# Designing a nanobody against the whiE ABM domain

The binder covers a helical face and an adjoining strand on the ABM domain of the 42.8 kDa whiE locus protein of Streptomyces coelicolor. This surface mixes acidic side chains, hydrophobic patches and exposed backbone.

Target sequence: VRVVLMLDVHDGMQQEFLDAYERIRDRVAAVPGHVSDQLCQSLENPTQWLLTSEWESAAPFLAWVNSDEHLDTVEPLATCVRDTHSLRYSVL

Starting nanobody: QVQLQESGGGLVQPGGSLRLSCAASGFTVGDYYLSWVRQAPGEGREWVSRIRPKRDITYYADSVKGRFTIARDNVKNTLYLLMDSLKSDDTAVYYCARLDYDVEDGRYIVYWGQGTQVTVSS

Predicted complex (target, then binder):
């Protein structure tokens, strides 16, 4: 499963957002079923970011987002953004 | 409607103590991730403390460990931040926040209060 998370980061919080991502990335990488992630910033609009991740299947991804650890882990990122939404794809 | 209202801020001398309150309506404080976040003048927002739903498992930023305590009162439906040994660096507007994840829409949702000012000056 590939998850594409689109984020709109608050003006002036780009460095704080990057710092938060660096603090949590190893914790997310240790989640069962997590394969990889990549953080991208829009070339056209510096407040628009993309976090793409791959998971072995939908089951471990859904287990993580429903877990107690999920919000503990992502809160530093979530408090830097105005809005998010994600798209979820099967990898063929 | 989810609403959060902070109170208890004020002017305090260095070394002093304050208790901030965050009155919640539209939800039960025991069921959600709740946190305190502060913003000093001219600075970005800094996470301070968090409490997990259902259990009293708490987390603190290194800058406040040993001095601040997050707690909730399920009877009064209120989140607290007990601040001891206050320093000038603690001067900020303090916000309480509720963090949700909407699994169906794949969205993080943050509900913010209006903030309460804490000023630590000699």
């Amino acid at each position: 499963v590939r998850v594409v998370l689109m984020l709109d980061v608050h003006d002036g919080m780009q460095q704080e957002f990057l710092d938060a991502y660096e603090r949590i990335r190893d914790r997310v990488a240790a989640v069962p079923g997590h394969v990889s992630d990549q953080l991208c910033q829009s070339l056209e609009n510096p407040t628009q970011w993309l976090l793409t991740s791959e998971w072995e299947s939908a089951a471990p991804f859904l287990a993580w987002v429903n877990s107690d650890e999920h919000l503990d882990t992502v809160e530093p990122l979530a408090t830097c953004v105005r809005d998010t939404h994600s798209l979820r794809y099967s990898v063929l | 409607q989810v609403q959060l209202q902070e109170s208890g801020g004020g002017l305090v001398q260095p070394g002093g103590s304050l208790r901030l309150s965050c009155a919640a309506s539209g939800f039960t404080v025991g069921d959600y991730y709740l946190s305190w976040v502060r913003q000093a003048p001219g600075e970005g927002r800094e996470w301070v403390s968090r409490i997990r739903p259902k259990r009293d498992i708490t987390y603190y930023a290194d800058s406040v460990k040993g001095r601040f305590t997050i707690a909730r009162d399920n009877v009064k439906n209120t989140l607290y931040l007990l601040m001891d040994s206050l320093k000038s660096d603690d001067t900020a507007v303090y916000y309480c926040a509720r963090l949700d994840y909407d699994v169906e829409d794949g969205r993080y949702i943050v509900y913010w209060g209006q903030g309460t000012q804490v000023t630590v000056s000699s």

Numbering runs sequentially along each chain, without an antibody scheme. The binder's CDR1 and CDR2 face the target's acidic D68, D72 and E75, while CDR3 lies across the helices and reaches the strand from D83 to R88.

Every structure and change in binding here is computed rather than measured. Each mutant is built on and compared with the reference, the best design so far, and its replacements carry forward only where stated.

## 1. G30S and Y101F

Binder G30 has no stable contact, while Y101 rests against target V65 and H70 and hydrogen-bonds to R88. The pair is a predicted loss for binding. No reliable pose emerges. Phenylalanine lacks tyrosine's hydroxyl, but lost flexibility at position 30 could also matter.

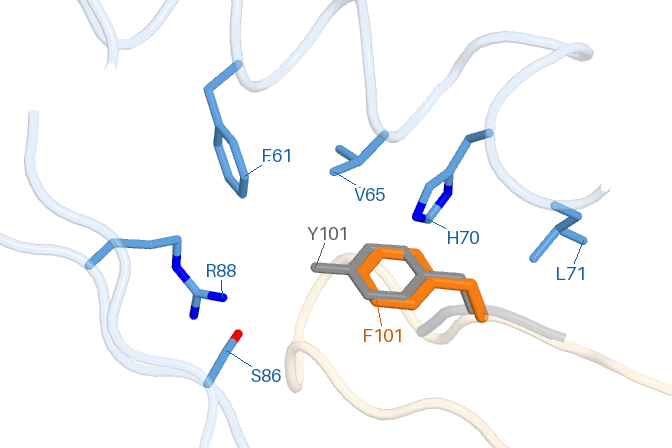
Y101F is shown with the old side chain gray, the new one orange and target residues, including V65, H70 and R88, blue. Throughout, dashed lines are the polar contacts of just the one model drawn; the discussion ignores those that don't recur across predictions.

## 2. R52K and G106M

Binder R52 touches target D68 and forms a salt bridge with D72; G106 pairs backbone to backbone with target S86. The change seems to hurt predicted binding badly. The pose is uncertain, though lysine's shorter reach or methionine's bulk beside the strand may be responsible.

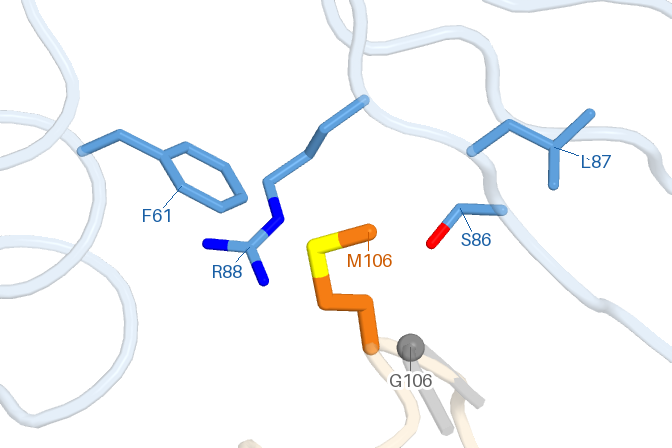
G106M is shown with target F61, S86 and R88.

## 3. Y101F and V103S

Binder Y101 and V103 both touch target V65 and hydrogen-bond to R88, the valine through its backbone. In the calculations, the pair appears to compromise binding. Without a dependable structure, we can only suspect the missing hydroxyl or poorer hydrophobic cover for V65.

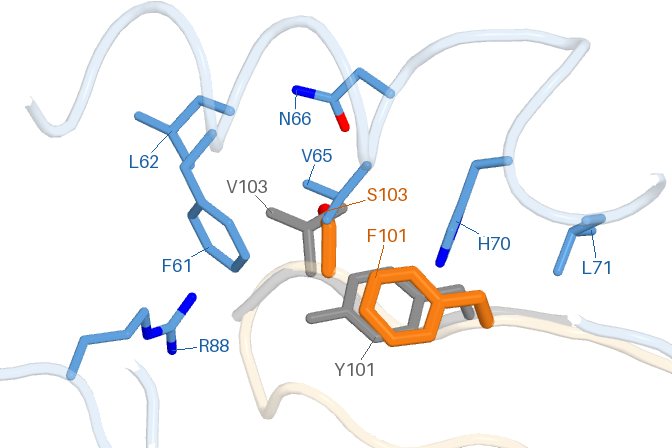
Y101F and V103S appear beside target V65, H70 and R88.

## 4. R52S and Y101F

Binder R52 meets target D68 and D72, and Y101 meets V65, H70 and R88. If these replacements go ahead, the reference is expected to remain much the better binder. The new contacts are unresolved. This falls further than the earlier Y101F mutants, suggesting an added cost for removing the arginine.

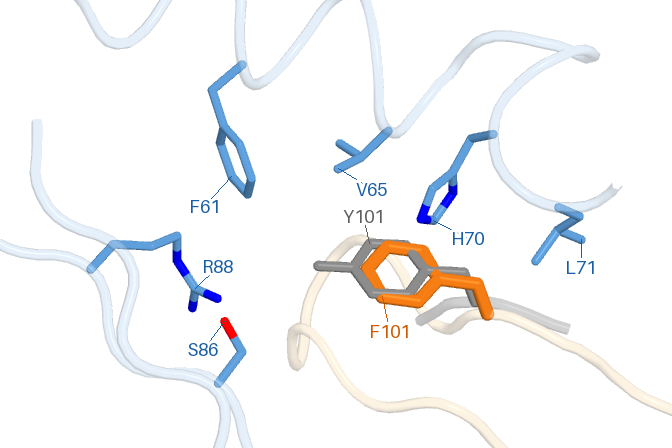
Y101F appears with target V65, H70 and R88.

## 5. R55S and G106R

Binder R55 forms a salt bridge with target D68, and G106 bonds to S86. The pair is a loss for modelled binding. No trustworthy pose results, but serine cannot preserve the charge pairing, and arginine may disturb a turn suited to glycine.

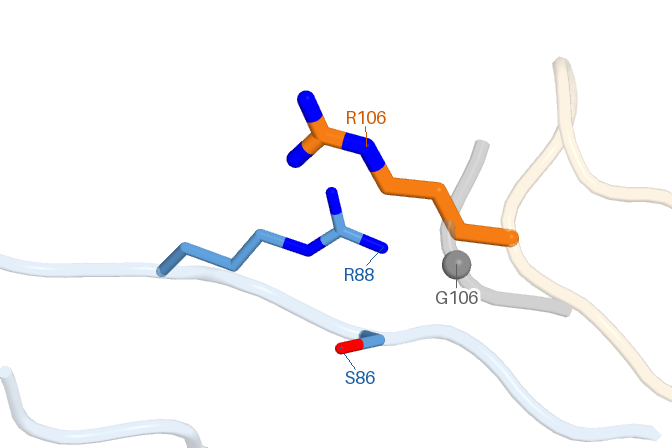
G106R is drawn with target S86 and R88.

## 6. Y59A and D105E

Binder Y59 touches and hydrogen-bonds to target D72, while D105 only grazes H85 and S86. The change seems to help predicted binding greatly, and both replacements enter the reference.

A59 makes no lasting contact, and E105 remains peripheral. Binder Y33 gains a hydrogen bond to target E75, while R50 loses its salt bridge there and its packing against D72. Removing the ring may let its neighbours rearrange, but the contacts do not explain so large a gain.

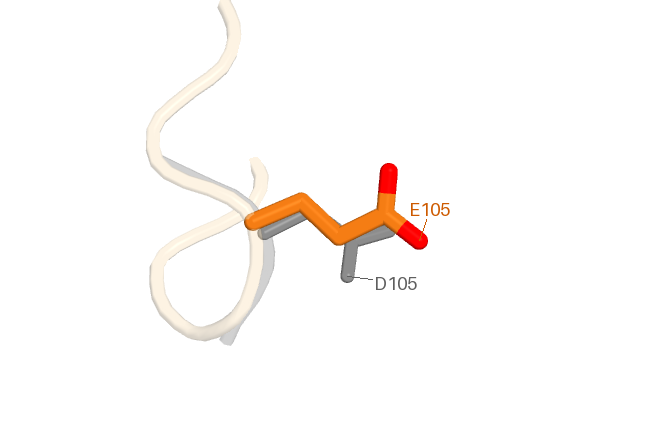
D105E is shown with no target residue near enough to draw.

## 7. L99W and Y108Q

Binder L99 lies against target L71, E75 and A78. Y108 covers target H70, L71, V74 and A78 and hydrogen-bonds to H70 and T84. As modelled, the pair appears to compromise binding severely. The mutant cannot be placed reliably; tryptophan may crowd the helix, while glutamine gives up a broad aromatic surface.

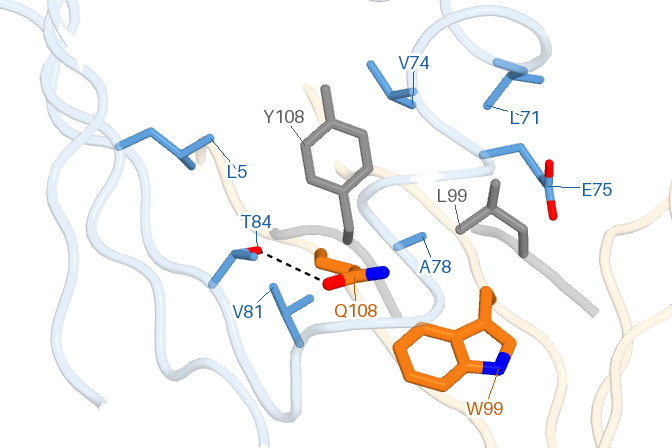
L99W and Y108Q appear with target L71, V74, E75 and A78.

## 8. R50K and R52N

Both binder arginines form salt bridges with target D72, and R52 also pairs with D68. With these replacements, the reference is expected to stay the better binder.

K50 keeps its bridge, but N52 hardly reaches D72. Hydrogen bonds from binder Y33 to D72 and from framework R45 to target T79 also disappear. The short, neutral asparagine is the likelier cause.

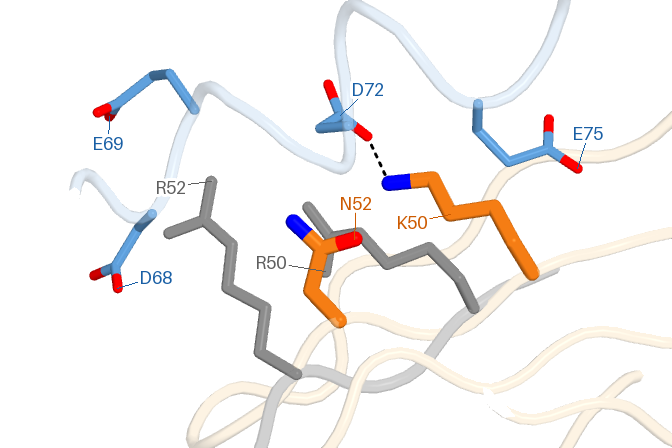
R50K and R52N are drawn with target D68, D72 and E75.

## 9. R52Y and G106W

Binder R52 bridges target D68 and D72, and G106 pairs with the S86 backbone. These replacements are a large predicted loss for binding.

Y52 touches D72, and W106 leans on target F61, L62 and R88. The new packing probably cannot repay the loss of R52's salt bridges and the backbone pairing.

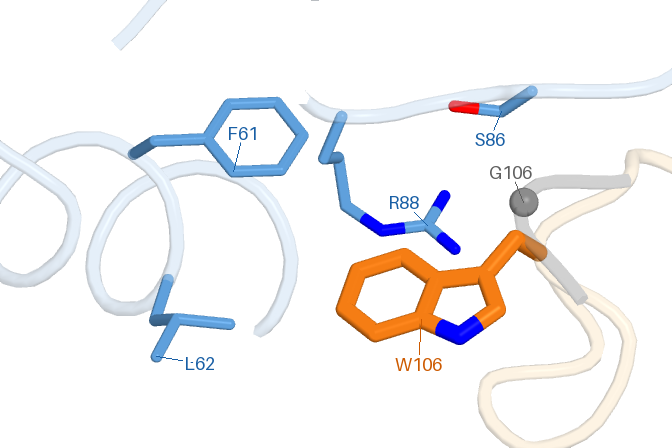
G106W appears among target F61, L62, S86 and R88.

## 10. Y108S and V110S

Binder Y108 spans the target patch around L71, V74 and A78, and V110 also touches A78. The change seems to hurt computed binding sharply. No convincing pose is found, plausibly because small, polar serines cannot cover this hydrophobic surface.

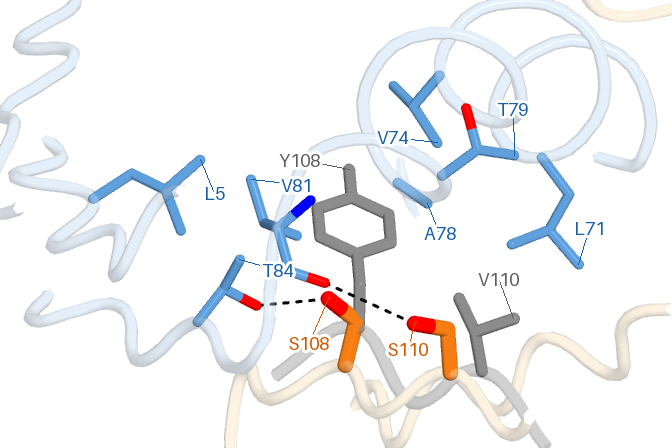
Y108S and V110S are shown with target L71, V74 and A78.

## 11. R50Y and E104K

Binder R50 forms a salt bridge with target D72, while E104 only brushes R88. In the prediction, the pair appears to compromise binding.

Y50 touches and hydrogen-bonds to D72, and the K104 backbone bonds to R88, but binder Y33 loses its bond to D72. A neutral donor may be a poor substitute for positive charge here.

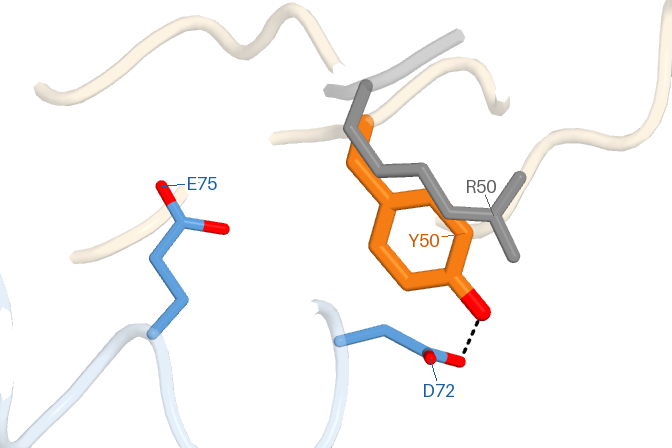
R50Y is drawn with target D72 and E75.

## 12. I57T and V103L

Binder I57 has no persistent contact; V103 touches target V65 and bonds to R88 through its backbone. If both are replaced, the reference is expected to be roughly matched, so it stays.

T57 remains uninvolved, and L103 shifts to target L62. Binder positions 101 and 103 lose their bonds to R88, while the E105 backbone gains one to target H85. These shifts may cancel, suggesting that the R88 bonds can be traded.

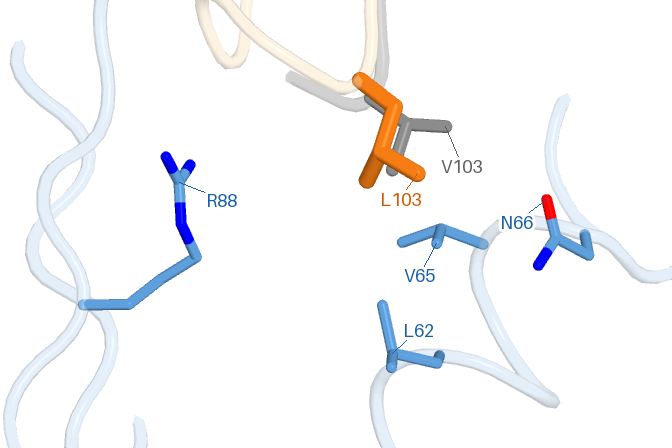
V103L appears with target L62, V65 and R88.

## 13. L99I and R107K

Binder L99 touches target L71, E75 and A78. R107 forms a salt bridge with target D83 and touches and hydrogen-bonds to T84. The pair is a predicted gain for binding, and both replacements join the reference.

I99 retains only E75, and K107 only the D83 bridge. These reduced contacts do not explain the improvement, although branched isoleucine might steady the base of CDR3.

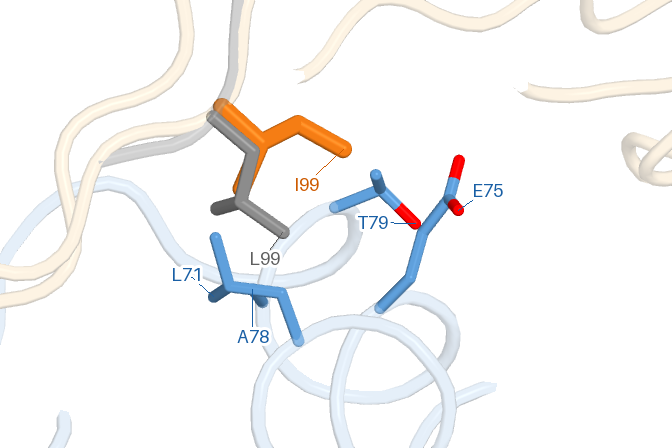
L99I is shown with target L71, E75 and A78.

## 14. R52H and V110M

Binder R52 pairs with target D68 and D72, and V110 rests on A78. The change seems to hurt modelled binding greatly. The pose is unreliable, but histidine is short and mostly neutral, so it probably cannot span the aspartates. Methionine may contribute too.

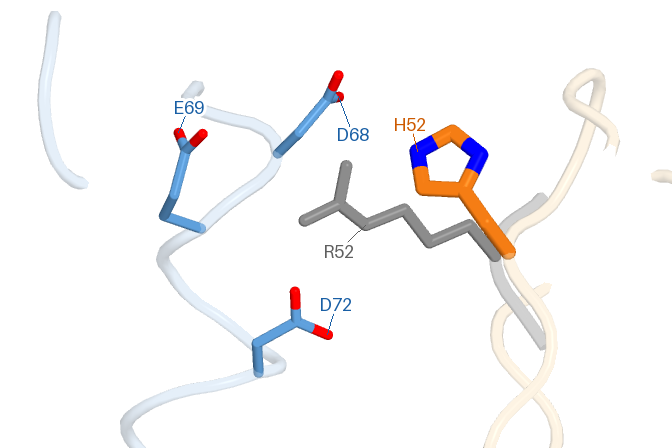
R52H is laid onto the earlier design's pose, with target D68, E69 and D72.

## 15. I99F and V103Y

Binder I99 touches target E75, while V103 contacts V65 and R88. As computed, the pair appears to compromise binding.

F99 adds target L71, V74 and A78, and Y103 adds F61 and L62. However, binder Y108 leaves A78, Y101 loses its R88 bond, and R45 leaves target M13. The larger rings may gain contact by displacing well-placed neighbours.

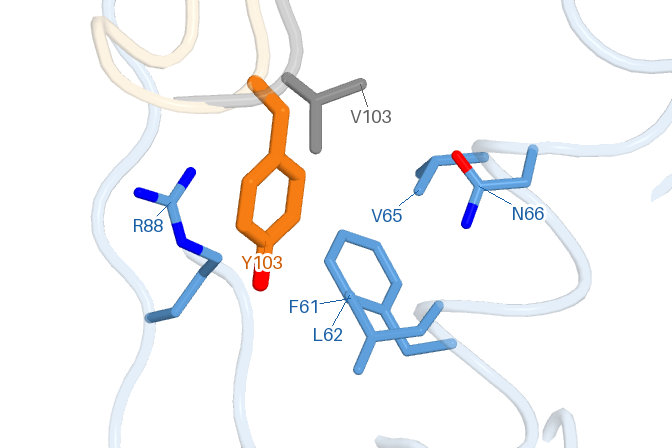
V103Y is drawn with target F61, L62, V65 and R88.

## 16. Y101L and Y108I

Binder Y101 contacts target V65, H70 and R88, while Y108 contacts H70, L71, V74, A78 and T84. With both replaced, the reference is predicted to be by far the better binder.

L101 keeps only H70, and I108 only A78 and T84. Binder G106 trades its S86 pairing for a bond to T84. The rings probably both cover the helix and position the loop.

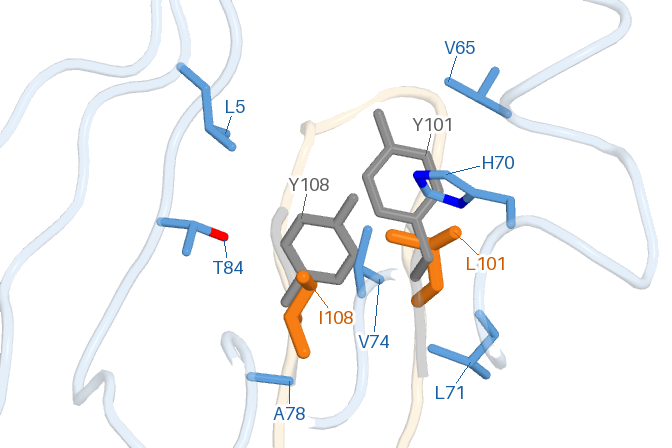
Y101L and Y108I appear with target V65, H70, A78 and T84.

## 17. Y33E and I99V

Binder Y33 lies against target L71 and D72 and hydrogen-bonds to D72 and E75; I99 touches E75. The pair is a large predicted loss for binding.

V99 keeps its contact. E33 still touches L71 and bonds to the D72 backbone, but brings negative charge close to D72 and E75, and binder R52 loses its D68 bridge. Repulsion is the likeliest explanation, though valine is not tested alone.

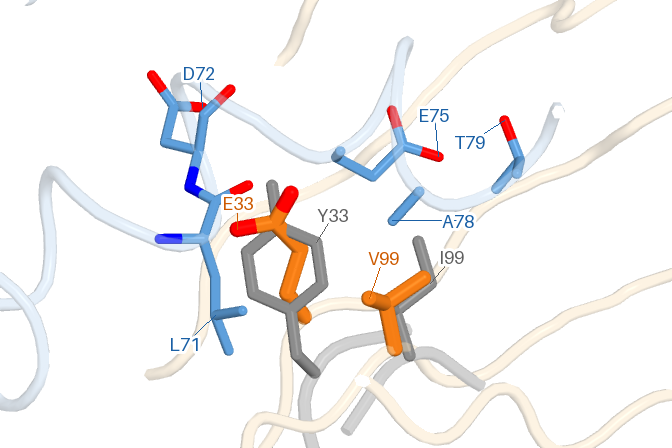
Y33E and I99V are shown with target L71, D72 and E75.

## What this target wants

The best design carries Y59A, L99I, D105E and R107K. It is predicted to bind far better than the start, with a confidently modelled interface.

Final sequence: QVQLQESGGGLVQPGGSLRLSCAASGFTVGDYYLSWVRQAPGEGREWVSRIRPKRDITAYADSVKGRFTIARDNVKNTLYLLMDSLKSDDTAVYYCARIDYDVEEGKYIVYWGQGTQVTVSS

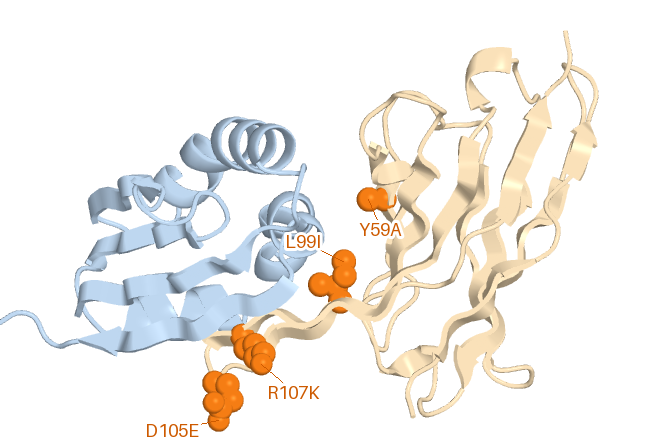
The final complex shows the target in pale blue and the binder in pale orange, with side chains that differ from the start as orange spheres.

Because replacements come in pairs, lessons about single positions are inferences. Opposite target D68, D72 and E75, the predictions favor arginines at binder positions 50, 52 and 55, with neutral hydrogen-bond donors at 33 and 35. Over the helical surface they favor tyrosines at 101 and 108, flanked by moderately sized aliphatic residues at 99, 103 and 110. Along the strand they favor glycine at 106 for backbone pairing with target S86, and a positive residue at 107 for D83. Binder position 59 can be small, and framework R45 and W112 complete the interface at target T79.

The predictions argue against adding negative charge beside the acidic patch, replacing binder R52, giving up the ring at 101 or 108, and putting bulky side chains at 99 or 106, even where they touch more of the target.